User: The target is a bacterial YCII-related domain-containing protein, and my binder is a nanobody. What does the site look like?

Target sequence: MPKYIYIYHGGSKPETEAEQQRVMAAWGAWMEDLGPKLADGGAPVGQSKTVTKDGVSDDGGANPISGYSMVEATDHDEAAKMAAGCPILDDGGTVEIAEILPM

Starting nanobody: EVQVVESGGGLVQPGGSLRLSCAASQFTLGNAGLLVGWYRQAPGNQHERVAIIDYRGKTDYPDSVKGRFTISRDNAKNTGYLQMNSLKSEDTAVYYCAAIFVGIPGLDYWGQGTQVTVSS

Co-folded model of the target and the binder:
Amino acid sequence: MPKYIYIYHGGSKPETEAEQQRVMAAWGAWMEDLGPKLADGGAPVGQSKTVTKDGVSDDGGANPISGYSMVEATDHDEAAKMAAGCPILDDGGTVEIAEILPM
Amino acid sequence: EVQVVESGGGLVQPGGSLRLSCAASQFTLGNAGLLVGWYRQAPGNQHERVAIIDYRGKTDYPDSVKGRFTISRDNAKNTGYLQMNSLKSEDTAVYYCAAIFVGIPGLDYWGQGTQVTVSS
């Protein structure tokens, strides 16, 4: 059971209560569909900082993260197919997918 | 309206118990994209998370309340709960229920809070 991290990028808070309810319903349905394969529902994240050799920036660069989850999938292609249903894709966001390498 | 409302706070003696409720309206508290949490704030302090539960029932607690506090939910009643046992004076705070949405930063619902006072 390989584990994959889903890193969410982008997305924005809907302005109206009706859109918020629609977005919540879509995410809930997607995560319920993932079911037992959803290893960690994750969390949204706040504003990023970036630390480099030259100092600290108050941002996440060109593509800051907005949240994460973890899933179990047989391989990277399956993890990507599972992510294709993520509602963030309809809100201008993306899902970055990487295997959490076994120790 | 779309909201969560806390209840069950009050005055209790050290060693006592309280059960807080978090009633959700116009959204489903059992939504798989939501984390339900309880937070507290004493005057002059930042919010402290005291319990969180995900849609599958996995819970987490800080050491300060572990073994004394239990978060749960009843999806049929659309209500979350915090059972607080063995209360201490340092548990005195305003307690907030929050439903925090994983997918979108800032999409969360916080109640107005309920006062818990532990005093002899």

Advisor: Numbering each chain sequentially, rather than by an antibody scheme, the site includes a target helix bearing Q20, M24, W27 and M31, loops around K13 and from G35 to V45, and a strand at S66. All structures and binding effects here are computed predictions, not experimental findings. Each variant is compared with the parent sequence, meaning the best design so far.

User: In CDR3, V102 rests against target M31, G41, G42 and A43. Is V102I predicted to bind better, worse or the same?

Advisor: About the same, so valine stays. Isoleucine keeps the target's G41 to A43 stretch but loses M31, while binder Y109 gains a hydrogen bond to target Q20. A similar branched side chain seems acceptable.

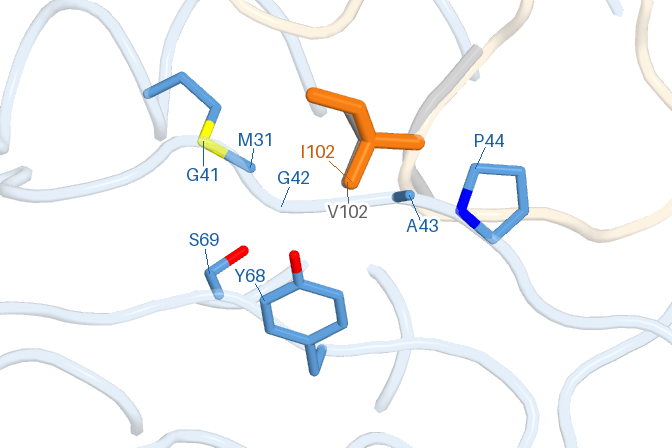
V102I is shown with the old side chain gray, the new one orange, and target residues including M31 and A43 blue. These views use one predicted model apiece and draw its polar contacts as dashes; the description keeps to bonds found in a majority of the models.

User: N31 in CDR1 hydrogen-bonds to the backbone of target M24. Would N31K change the predicted binding?

Advisor: Yes, it is expected to weaken. No reliable bound arrangement emerges, so it is only a guess that the long, charged lysine fits poorly beside the helix.

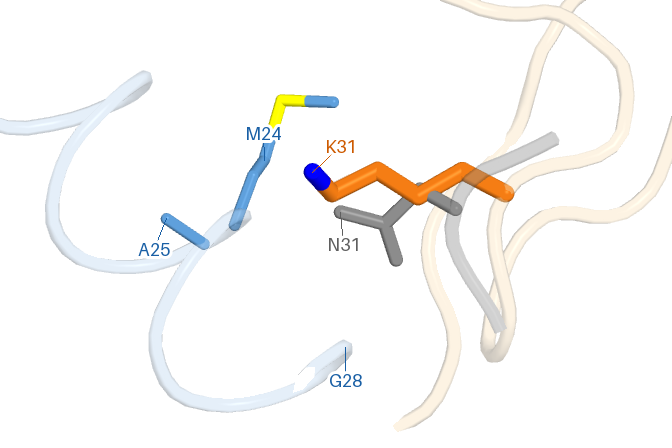
N31K is shown beside target M24, A25 and G28.

User: P105 in CDR3 touches target P44 and S66. Imagine a variant differing only by P105S. How would its affinity compare?

Advisor: Predicted affinity is roughly unchanged. Serine hydrogen-bonds to the backbone of target V45, perhaps offsetting the contacts binder I104 loses with target K13, P14 and V23.

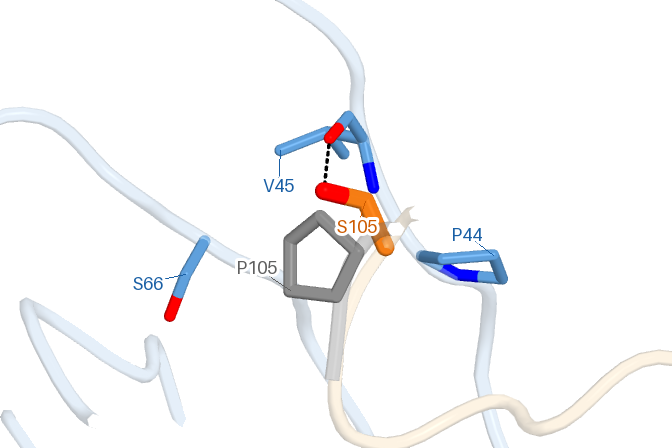
P105S is shown with target P44, V45 and S66.

User: G33 in CDR1 only grazes target G28 and M31. Should G33W go into affinity maturation?

Advisor: No, it is predicted to undermine binding severely. The complex cannot be modelled with confidence, and tryptophan is probably too large for a spot so near the helix.

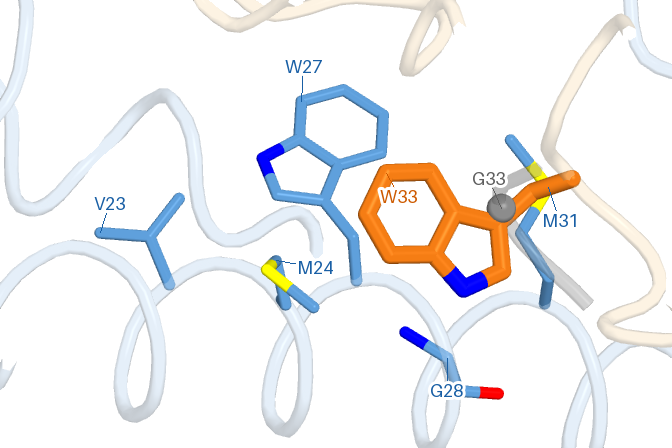
G33W is shown near target W27, G28 and M31.

User: Q26 in CDR1 hydrogen-bonds through its backbone to target Q21. Suppose Q26G were present. Would the nanobody become a poorer binder?

Advisor: No, it is predicted to be about as good. Glycine makes the same backbone bond, which suggests the glutamine side chain contributes little.

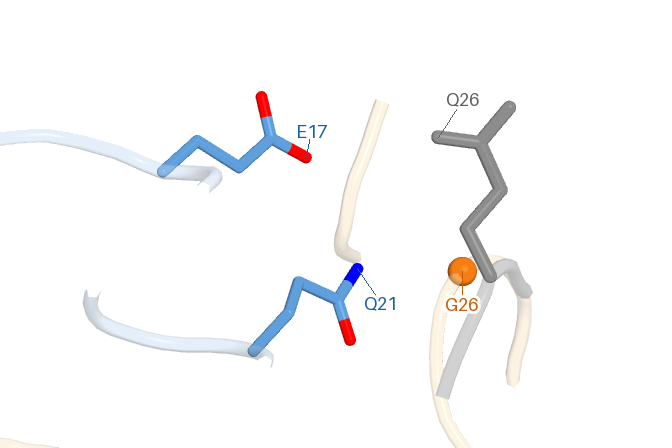
Q26G is shown with target E17 and Q21.

User: A32 in CDR1 lies against target G28 and M31. Is A32F better, worse or the same?

Advisor: Worse, by prediction. There is no dependable structure to inspect, but a phenyl ring may not fit where a methyl group meets the helix.

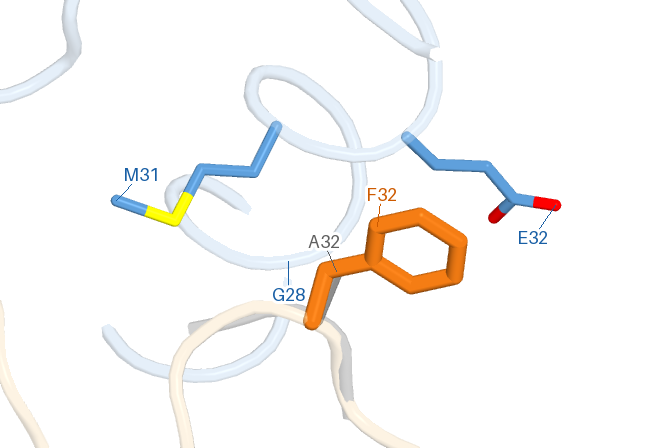
A32F is shown beside target G28, M31 and E32.

User: Back at N31, with its bond to the target M24 backbone, would N31I bind any differently?

Advisor: No, essentially no differently in the predictions. Isoleucine replaces the hydrogen bond with packing against target M24, so that bond appears dispensable when a compact side chain takes over.

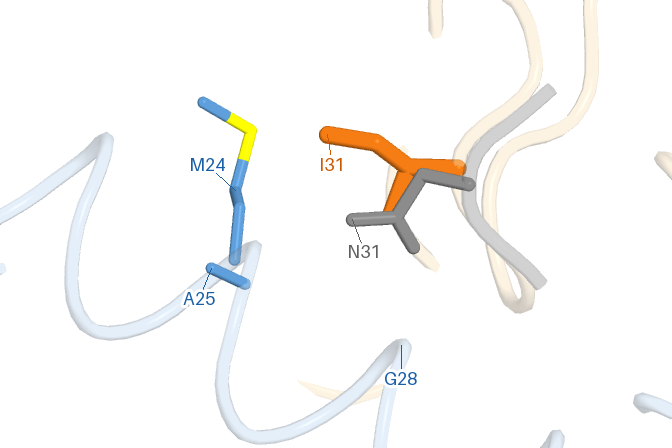
N31I is shown with target M24, A25 and G28.

User: Y55 in CDR2 has no consistent contact with the target. How would a Y55H variant compare in affinity?

Advisor: Its computed affinity is comparable. Histidine just brushes target L38, probably too lightly to matter, and a new backbone hydrogen bond from binder G106 to target K13 brings no evident benefit. The parent sequence is still the starting one.

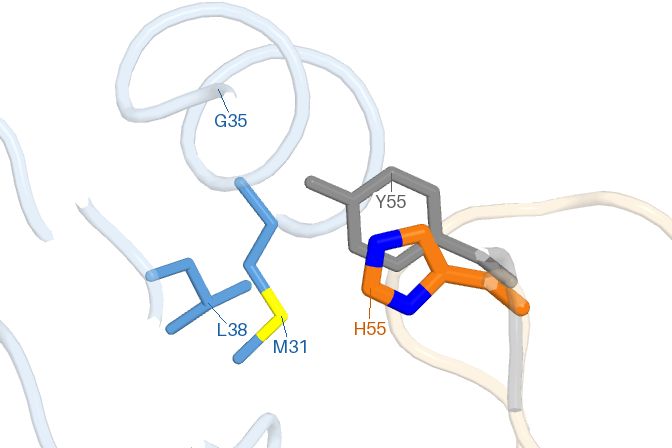
Y55H is shown near target M31, G35 and L38.

User: Returning to G33 and its faint contact with target G28 and M31, should G33A go into affinity maturation?

Advisor: Yes, it is predicted to boost binding, and it joins the parent sequence. Alanine packs against target W27. Its methyl group plausibly fills a gap too small for tryptophan, and may also steady the loop.

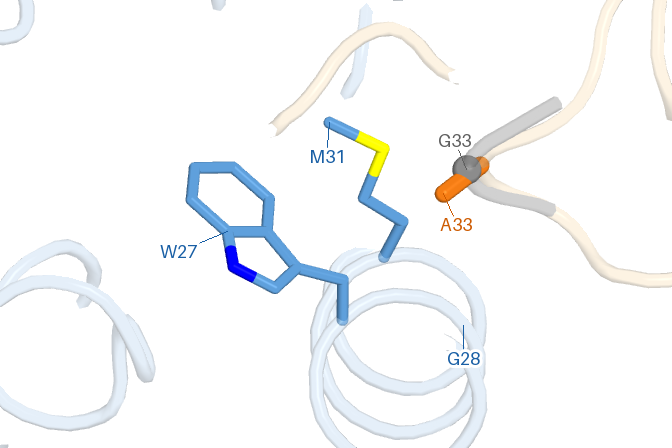
G33A is shown beside target W27, G28 and M31.

User: In this new parent sequence, N31 still bonds to the target M24 backbone. Would N31Y make a poorer binder?

Advisor: Yes, a far poorer one is predicted. Tyrosine lies on target M24 and A25, but the hydrogen bond goes, and binder P105 loses target P44. Accommodating the ring may shift the nanobody.

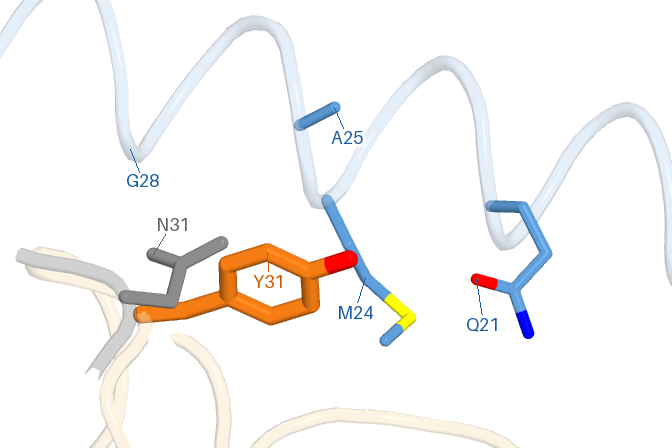
N31Y is shown with target Q21, M24, A25 and G28.

User: Is N31F, replacing that same hydrogen-bonding asparagine, better, worse or the same?

Advisor: Far worse in predicted binding, with no trustworthy placement on the target. Since phenylalanine lacks tyrosine's hydroxyl, the bulky ring is the likely shared problem.

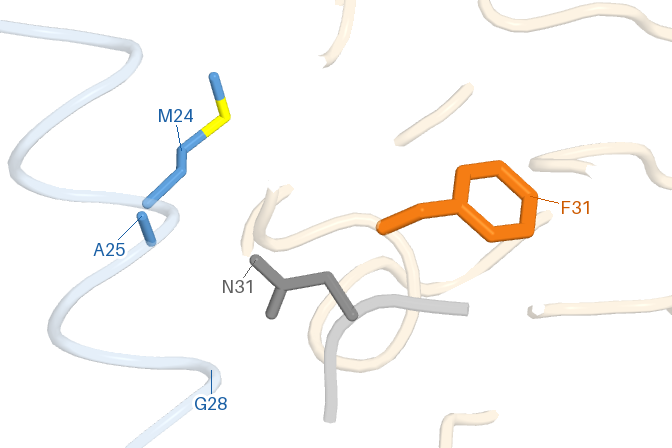
N31F is shown near target M24, A25 and G28.

User: F101 in CDR3 contacts target V23, M24 and W27. Would F101L bind any differently from the parent sequence?

Advisor: Yes, it is predicted to bind much more strongly, and the mutation is carried forward. Leucine keeps target M24 and W27 while giving up V23. Binder A33 now reaches target M31, binder L35 reaches target A43, and binder I104 reaches target W27. A smaller hydrophobic side chain may let the surrounding loops settle closer.

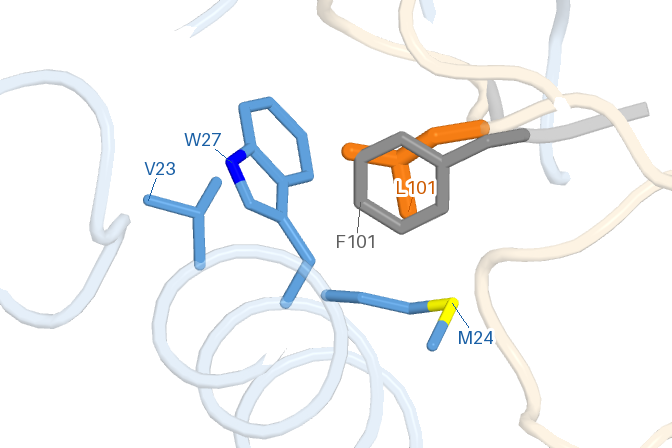
F101L is shown with target V23, M24 and W27.

User: I104 in CDR3 now touches target G11, S12 and W27. Imagine adding only I104Y. How would affinity compare?

Advisor: Predicted affinity is lower. Tyrosine packs against target G11, W27, S66 and I88, and hydrogen-bonds to D91 and the S12 backbone. However, binder L101 loses target M24, and binder Y109 loses its bond to target E17. The contacts do not clearly explain the drop, though burying a hydroxyl can cost more than its bonds repay.

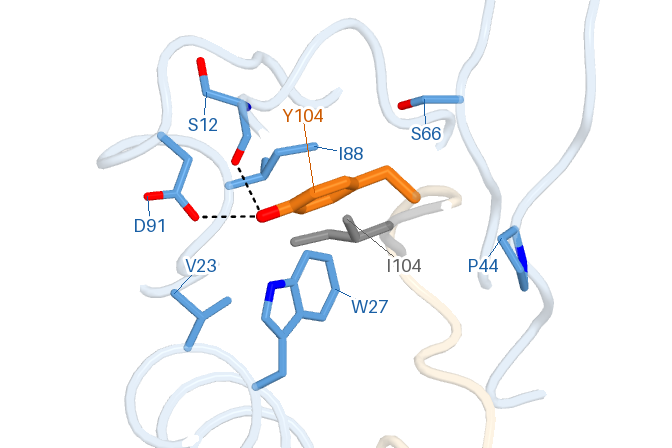
I104Y is shown among target S12, W27, S66, I88 and D91.

User: G103 in CDR3 makes a backbone hydrogen bond to target S66. Does G103V belong in affinity maturation?

Advisor: No, modelled binding falls sharply. Valine touches target Y8 and W27, but the S66 bond disappears, and binder A33, L35 and Y55 each lose packing. The loop may need glycine's small size or backbone freedom.

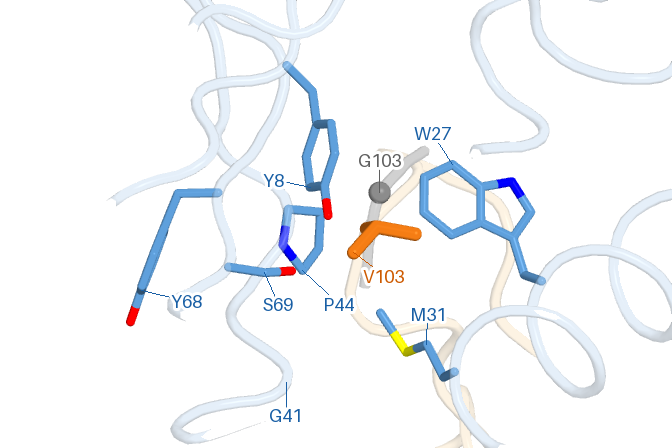
G103V is shown near target Y8, W27 and Y68.

User: V102 still sits against target M31 and G41 to A43. Suppose V102P were present. Would binding suffer?

Advisor: Yes, heavily, according to the prediction. Proline retains only target G42 and A43. Its ring restricts the backbone and removes an amide hydrogen, which could distort CDR3.

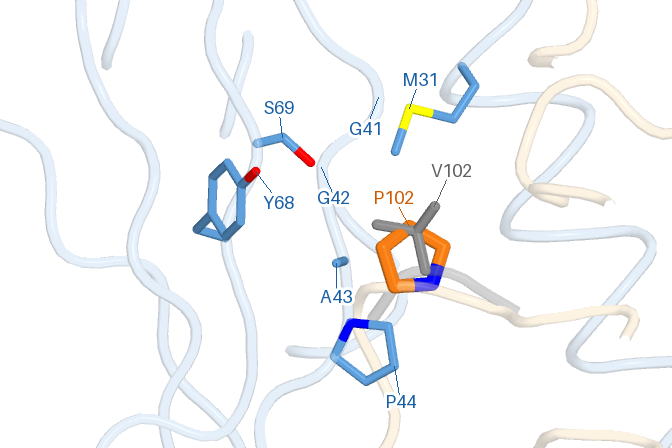
V102P is shown beside target M31, G41, G42 and A43.

User: With that valine on the same target patch, is V102F better, worse or the same?

Advisor: Predicted binding is far worse. Phenylalanine touches the same target residues as valine, but binder A33, L34 and L35 lose target M31, M24 and A43, respectively. The ring may prop the interface open where valine or isoleucine fits.

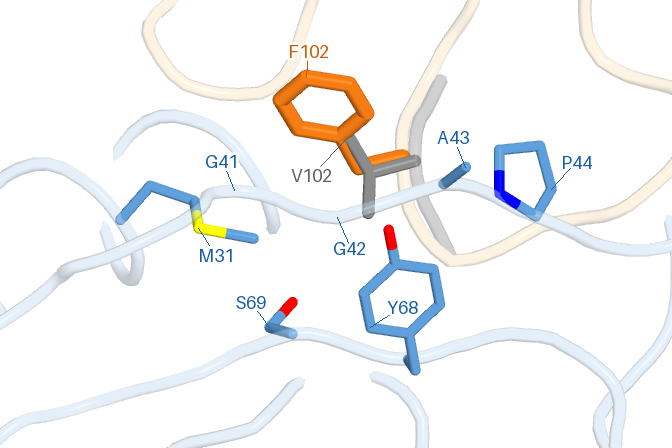
V102F is shown with target M31, G41, G42 and A43.

User: L107 in CDR3 meets target Q20 and V23. Would L107F change binding?

Advisor: Yes, stronger binding is predicted, so it enters the parent sequence. Phenylalanine keeps both contacts and adds target K13, P14 and M24, while binder D108 gains a backbone hydrogen bond to target K13. The broader ring seems to bridge the target's loop and helix, outweighing losses such as binder L101's contact with target M24.

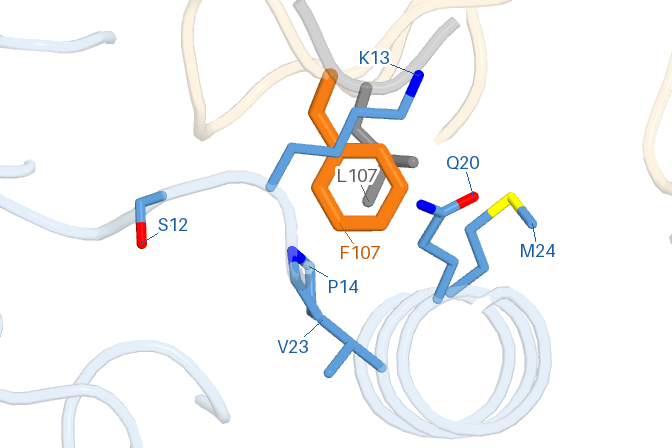
L107F is shown among target K13, P14, Q20, V23 and M24.

User: Q26 retains its backbone bond to target Q21. How would the affinity of a Q26S variant compare?

Advisor: It is computed to be roughly unchanged, so glutamine stays. Serine preserves the bond, as glycine does, consistent with a contact that needs only the backbone.

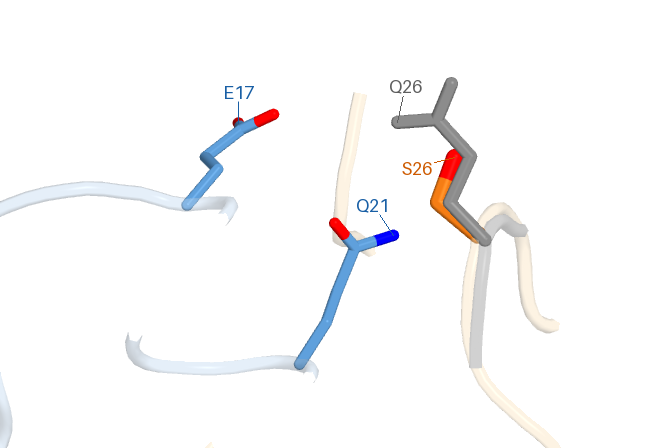
Q26S is shown beside target E17 and Q21.

User: N31 remains bonded to the target M24 backbone. Should N31W go into affinity maturation?

Advisor: No, it is expected to weaken binding greatly. Tryptophan finds no lasting target contact. Binder K58 forms a salt bridge with target D40, but binder D54 brings a like charge near that same residue. As with the other aromatics here, bulk may displace the nanobody.

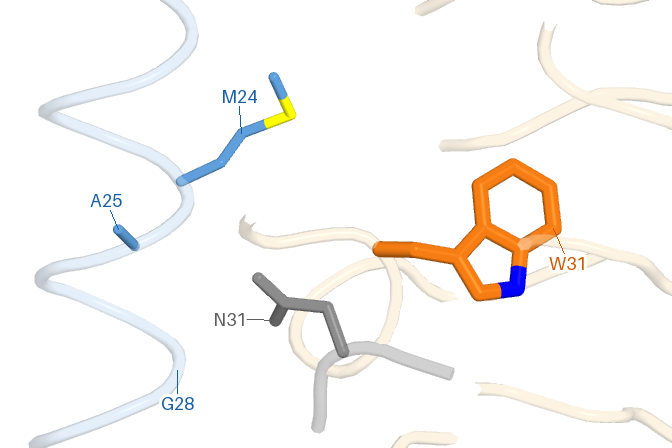
N31W is shown with target M24, A25 and G28.

User: Which design ranks highest overall?

Advisor: The G33A/F101L/L107F variant, which is predicted to bind far better than the start and has a confidently modelled interface.

Final sequence: EVQVVESGGGLVQPGGSLRLSCAASQFTLGNAALLVGWYRQAPGNQHERVAIIDYRGKTDYPDSVKGRFTISRDNAKNTGYLQMNSLKSEDTAVYYCAAILVGIPGFDYWGQGTQVTVSS

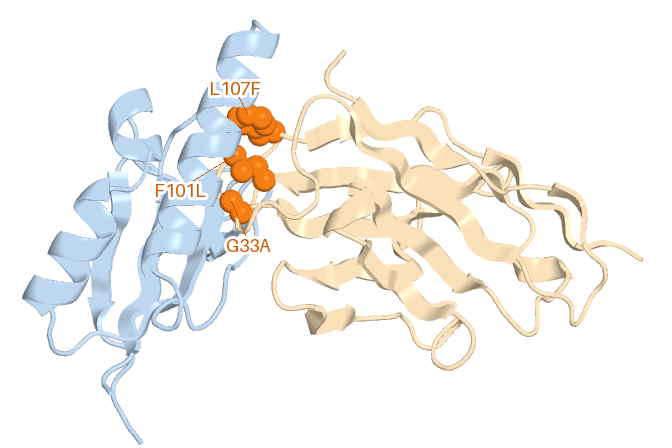
The whole final complex is shown with the target pale blue, the binder pale orange, and the G33A/F101L/L107F side chains as orange spheres.

User: What does this target want from a binder?

Advisor: The predictions favor hydrophobic side chains of closely matched size, with CDR3 carrying much of the interface. That means leucine at binder position 101 against target W27, valine or isoleucine at 102 against target G42 and A43, and phenylalanine at 107 between the target's K13 loop and its helix. They also favor glycine at 103, whose backbone bonds to target S66, and isoleucine over tyrosine at 104.

In CDR1, they favor compact residues facing the helix: alanine at 32 and 33, and asparagine at 31, where isoleucine is also tolerated. Binder positions 26, 55 and 105 appear indifferent to the mutations tried.

The predictions argue against aromatic rings at binder positions 31 to 33, lysine at 31, proline or phenylalanine at 102, and valine at 103. Extra contacts at one residue are not enough: a larger side chain seems to help only where the target has room for it.